Fitting an antibody to a helix of Immunity protein 50

The surface this antibody covers on Immunity protein 50, from Cytophagaceae, is mostly a helix and its flanking loops. It runs from an acidic end, through aromatic and aliphatic side chains, to a threonine and glycine turn, with strand lysines nearby. All structures here are computed, and every gain, loss or tie is an estimate, not a measurement.

Target sequence: MNFDDYYWHDSTLKSINIDRSNPGHNDSIVLEIEWYGTGISKLIFQDVYKAKFDLNFGIIAQESILDAYSTKEDEELYLLATKWTGVFPVHELTCYVINTNSTVGQLKICAKGFTIDDKN

Starting antibody: VH: QVQLVESGGGLVKPGGSLRLSCAASGFTITNNFMSWVRQAPGKGLEWVGRILNKAIGFTTDYAAPVKGRFTFSRDDSKNTLYLQMSSLKTEDTALYYCTTKDDENDDIDSIKDYWGQGTLVTVSS VL: DIQMTQSPSSLSASVGDRVTITCRASQSVYFVLNWYQQKPGKAPKFLIYAASRRAGGVPSRFRGSGSGTDFTLTISSLQPEDFATYYCQQLNVIPMTFGQGTKVEIK

Co-folded model of the target and the binder:
């Protein structure tokens, strides 16, 4: 199932986990998503080269999702290509974007891909 | 105001050597990748190469025609880029530009391209 | 190395004309392509990046399009200040090669 195929609208972002103990060897980001009307999944982004999080705090509300999509033609990928061409193959990356609704924020993750780990 | 100023160009015989400088002002080059581009009189733009920043070990990349003959270096404390040229050929005759791309606070709409005015290198018997 | 081939090499046009310049890469460069404008005696000026995004201060009459191997720069209504030489450059693969240029001249 492709990233764009999930039912993002009105799902809830429950957590963001980033382990920086071993940079370059373990560059992953884990999101916990509670899907609208169904269950909880962990999305594990692999080989993350850049992430930008614009998060708003202090609002008493669930972190609902407005929409999300993936693309190979995001301006962040152009910035990476301009700065890092010949260092790593930027064309292998995908930019994953999640826009939050209730908090009006954005998560952007540039990675080689993601896997999903559904809760039992 | 942001400025890049090349210097050190001049007339040199084939087989000779020359050292170009590119002094930056109005911004700090420390985090930038710095590039050289040349333009032979009446001709198009030709990418010469680049030098990366300290975080990546000042790695250099050269175009094939200059590899082994040109050496890039930089002194971030002096905000200056250098191009050492050796074994010069008549085909190296060109106006040499230094250039870099910069952005402010990861704002894609702030991407700017800074170019110097160039320094002329003439390789002639 | 990736060869970048521009077409045409030169063209003549009048103020108000729609001008189209093409750039073809010998292999895919995805979207990693810039356009530059250069006037005689001046350094190149950054015009378009990421194939289609205008640099700051560039008028909306300049539009870039394409991806992969085929790219187009269009000037929808040519102005007196647009008579210049235009270059494409791919930045996907070292060496970051330029096209040979397209000179736009007043008719």

Numbering is sequential along each chain, and antibody residues are marked heavy or light. Each round modifies the template, the best design so far, and is compared with it.

1. What do heavy I56R and light I94T do? The variant is a poorer predicted binder and is set aside. In the template, heavy I56 in CDR-H2 rests against target W84, while light I94 in CDR-L3 grazes target T85 and G86. Both substitutions trade hydrophobic surface for polarity, a plausible cost, but the variant cannot be placed reliably enough to see new contacts.

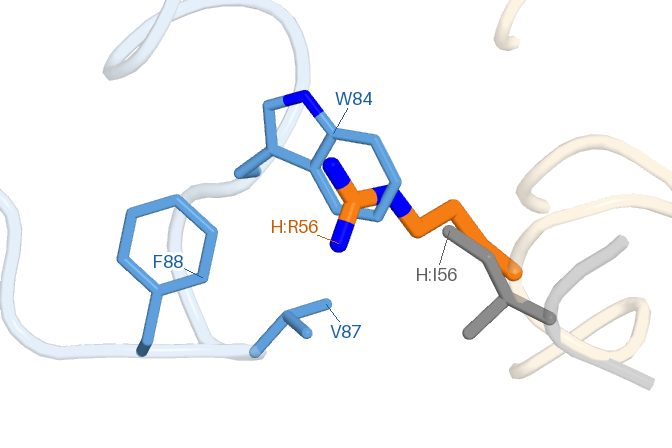
Heavy I56R overlaid on the template's pose near target W84, V87 and F88, with the old side chain gray, the new one orange and the target blue. Only one of the repeated predictions is pictured each time, with dashes for its possible hydrogen bonds; the discussion ignores those that don't recur across predictions.

2. How about heavy D103Q and I111S with light Y30E and A50R? The modelled interface deteriorates sharply, and the template stays. In CDR-H3, heavy D103 pairs with target K83 and heavy I111 lies against target Y78 and L79. Light Y30 meets target H91, and light A50 meets target Y78. Arginine may crowd a spot that fits alanine, though with no dependable pose the cause stays open.

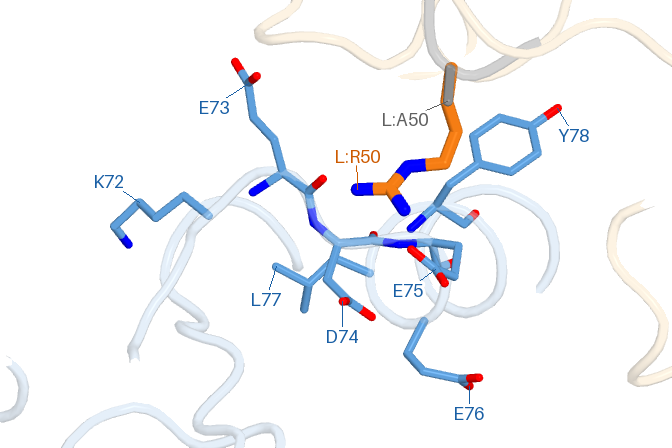
Light A50R overlaid on the template's pose beside target K72 through Y78.

3. What happens with heavy F33Y and light V93L? Predicted binding is about the same, so neither is kept. Heavy F33 in CDR-H1 contacts target K83 and W84, whereas tyrosine keeps only K83. Light 93 skims target T85 either way. New packing elsewhere, on target D74 and T82, may offset the loss.

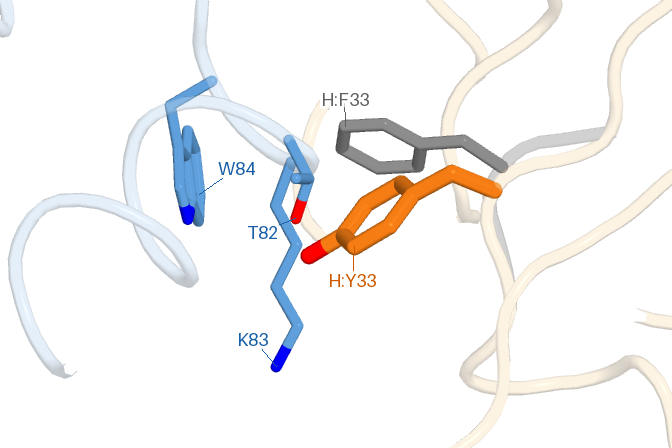
Heavy F33Y with target T82, K83 and W84.

4. And heavy I56L with light Y30F? This pair is predicted to bind more weakly and is dropped. Both are conservative: one moves a branch in the side chain facing target W84, and the other removes a hydroxyl from the CDR-L1 ring beside target H91. Shape could matter, but the pose is too uncertain to tell.

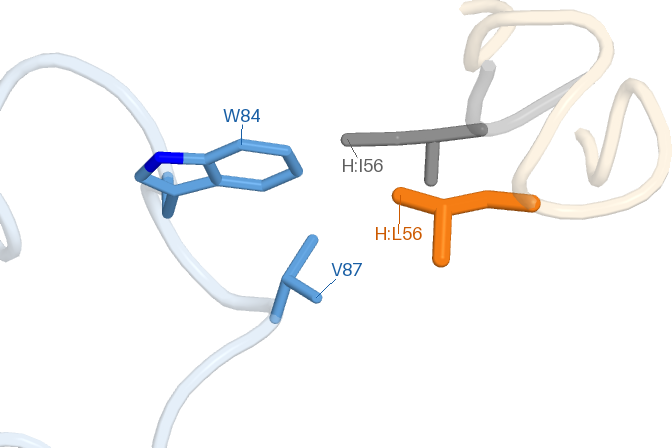
Heavy I56L near target W84 and V87.

5. What comes of heavy F33A, I56V and I111V plus light I94L? The modelled interaction holds level, leaving the template in place. Alanine gives up the contacts of heavy F33, and heavy V111 only brushes target L79. However, heavy V56 still reaches target W84, and light L94 settles onto target T85 and G86. Gains and losses may cancel.

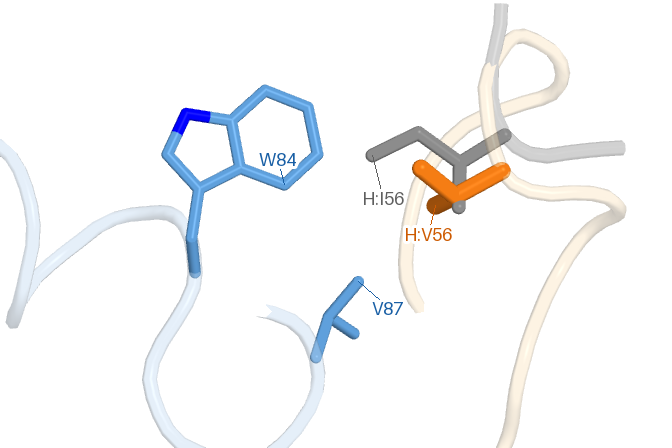
Heavy I56V near target W84 and V87.

6. Where do heavy D103N and light F31Y, Y49T and L91K lead? Predicted binding hardly changes, and the template stands. The pose shifts, with heavy 103 exchanging its salt bridge to target K83 for a backbone hydrogen bond. Light 31 moves from target K72, E73 and L77 toward A81, keeping Y78. Light 49, a framework position, leaves target Y78 to hydrogen-bond with T82, and light 91 packs against target T85 instead of bonding to it. This looks like a different, comparable fit.

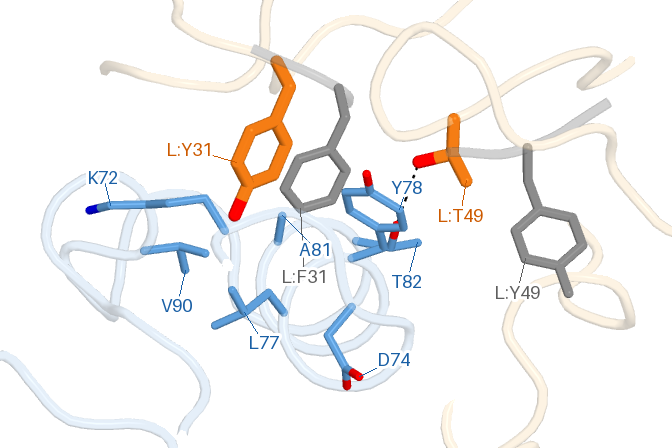
Light F31Y and Y49T among target residues including L77, Y78, A81 and T82.

7. What about heavy I56S and light R53E? The modelled interaction gets weaker, so both are discarded. Serine offers target W84 little hydrophobic surface, and the CDR-L2 charge reversal puts an acid near target E75, which light R53 only just reaches. Either could hurt, but no trustworthy pose emerges.

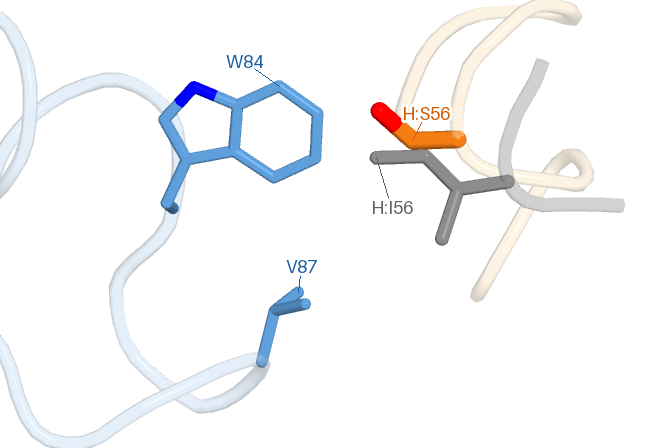
Heavy I56S overlaid on the template's pose near target W84 and V87.

8. How do heavy L52H and light V32I fare? They give a better predicted binder, which becomes the template. Heavy L52 in CDR-H2 scarcely reaches target V87, but histidine lies against W84 and V87 and hydrogen-bonds to the K83 backbone. A ring that both packs and bonds seems well suited here. In CDR-L1, the larger light I32 adds target Y78 to its contact with A81, so either substitution could be responsible.

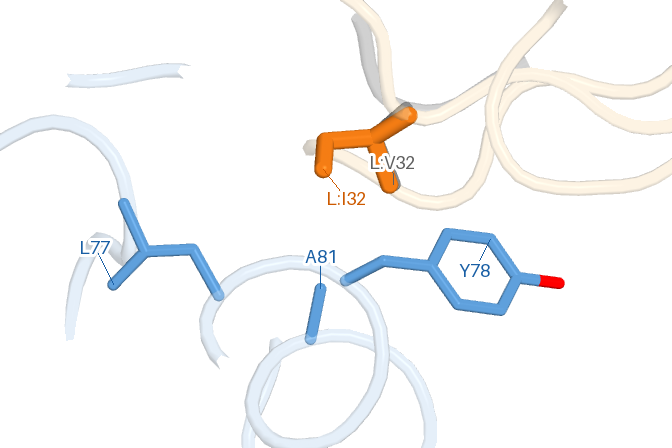
Light V32I with target L77, Y78 and A81.

9. What follows from heavy I108L and light F31E? The modelled interface deteriorates, and neither carries forward. Heavy 108 in CDR-H3 keeps its contacts with target E75, Y78 and L79. Light F31 spreads across target K72, E73, D74, L77 and Y78, while glutamate retains only E73, a like charge. Lost packing and repulsion are the likely explanation.

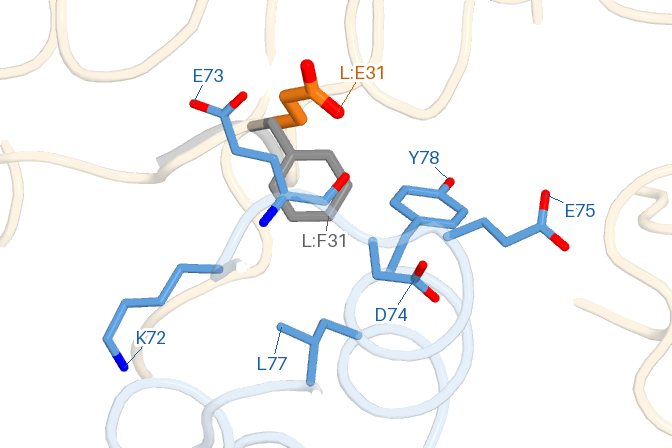
Light F31E beside target K72 to E75, L77 and Y78.

10. What is the effect of light Y30E and L91H? The prediction is essentially unchanged, and so is the template. Light L91 in CDR-L3 touches target T82 and makes a backbone hydrogen bond to T85. Histidine keeps both, adds packing on target Y78 and A81, and hydrogen-bonds to Y78. Light E30, however, largely loses tyrosine's hold on target H91, perhaps cancelling that gain.

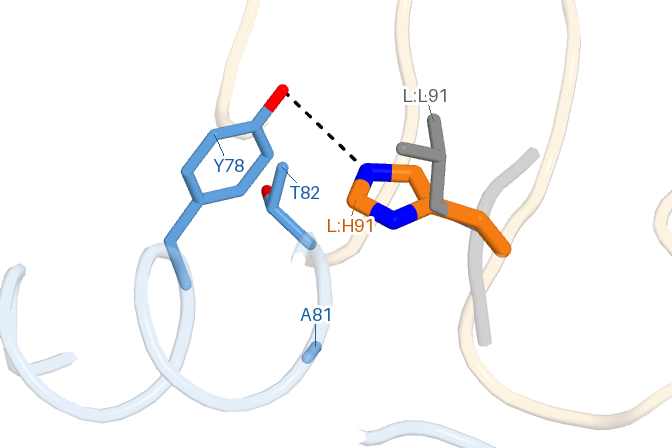
Light L91H with target Y78, A81 and T82.

11. What if light L91H is paired with heavy I56V? The modelled interaction gets stronger, and this is the new template. Light H91 makes the same contacts as in round 10, now with light Y30 retained. Heavy V56 reaches target V87 as well as W84. Each substitution has already appeared in a tie, so the benefit may depend on its company.

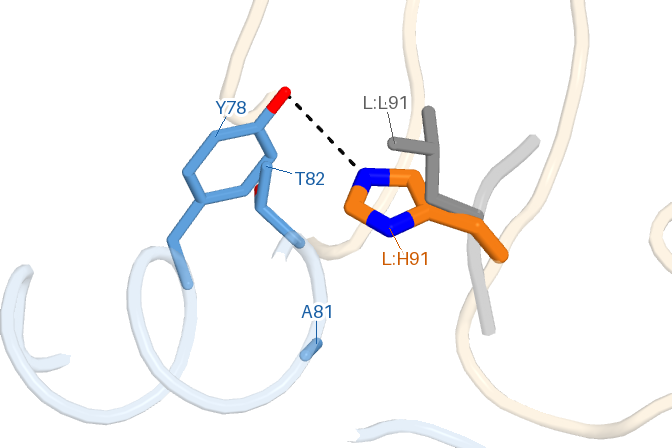
Light L91H, in the variant carrying heavy I56V, with target Y78, A81 and T82.

12. How does the template respond to light Y49W and M96A? The result is a much poorer predicted binder and is not kept. Tryptophan still meets target Y78, but heavy I108 loses its contact there, suggesting crowding. Alanine in CDR-L3 also gives up methionine's faint touch on target T85.

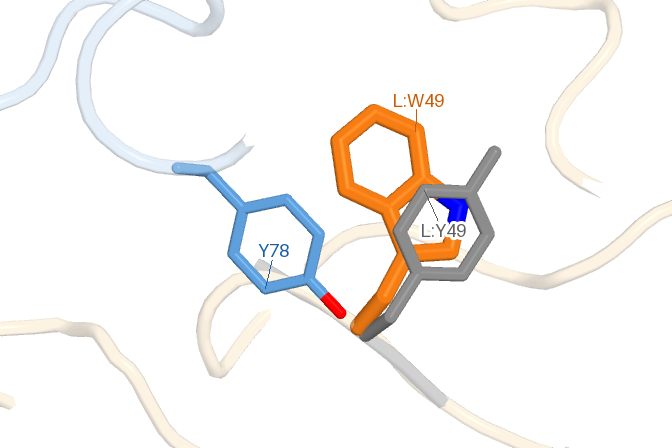
Light Y49W beside target Y78.

13. What do heavy K101L and I111V with light Y30H and I94L bring? The modelled interface improves, and all four enter the template. Heavy 101 in CDR-H3 stays on target T82 while shedding a positive charge near target K83, which may help. Heavy V111 keeps target Y78 but releases L79. Light 30 moves from target K72 to H91, and light L94 extends from target T85 to G86. Salt bridges to target K83 disappear as heavy D106 gains one to K52. No single substitution can claim the credit.

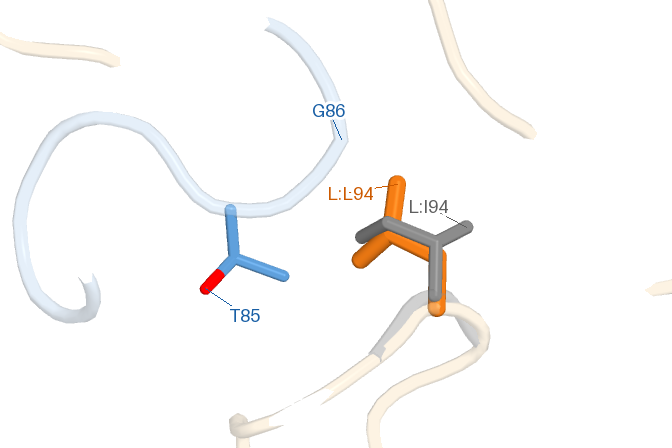
Light I94L with target T85 and G86.

14. What about heavy R50N with light Y49W? This variant is predicted to bind far more weakly, and the template is retained. Asparagine in CDR-H2 is apparently too short to keep arginine's hydrogen bond to the target T85 backbone. Tryptophan adds target E75, but heavy I108 again loses target Y78. That repeat casts suspicion on the bulkier ring, although it is never tried alone.

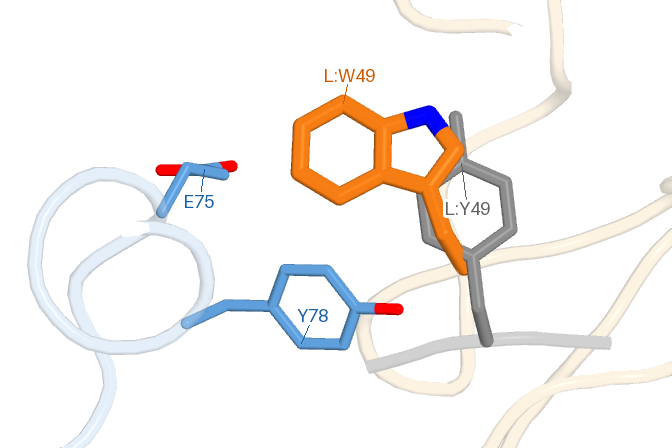
Light Y49W with target E75 and Y78.

The best design comes from round 13 and is a far better predicted binder than the start. It carries heavy L52H, I56V, K101L and I111V, and light Y30H, V32I, L91H and I94L.

Final antibody: VH: QVQLVESGGGLVKPGGSLRLSCAASGFTITNNFMSWVRQAPGKGLEWVGRIHNKAVGFTTDYAAPVKGRFTFSRDDSKNTLYLQMSSLKTEDTALYYCTTLDDENDDIDSVKDYWGQGTLVTVSS VL: DIQMTQSPSSLSASVGDRVTITCRASQSVHFILNWYQQKPGKAPKFLIYAASRRAGGVPSRFRGSGSGTDFTLTISSLQPEDFATYYCQQHNVLPMTFGQGTKVEIK

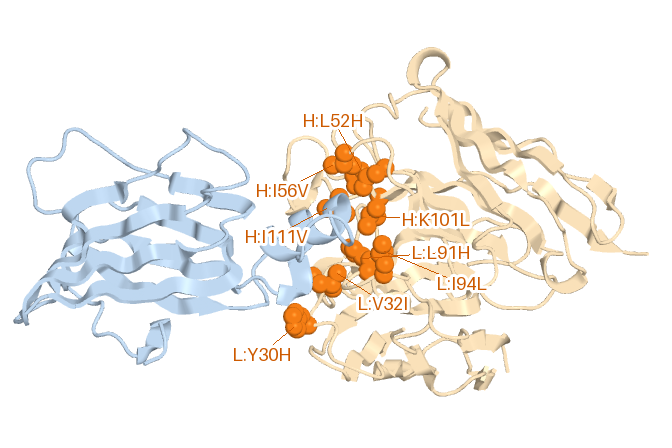
The final complex, with the target pale blue, the antibody pale orange and the substituted side chains as orange spheres.

The predictions favor close packing around target Y78, supplied by heavy I108 and V111 and light F31, I32, Y49 and A50. They favor histidines at heavy 52 and light 91, which combine packing with hydrogen bonds along the helix. Near target W84, heavy 56 seems to suit valine or isoleucine, both branched close to the backbone. At target T85 and G86, the favored design keeps heavy R50 and uses leucine at light 94. It also matches charges, with heavy D106 facing target K50 and K52 and light R53 facing E75.

The predictions disfavor acids at light 31 or 53, tryptophan at light 49, arginine at light 50, shortening heavy R50, and arginine, serine or leucine at heavy 56. Each of these comes with other substitutions, so these cautions remain inferences.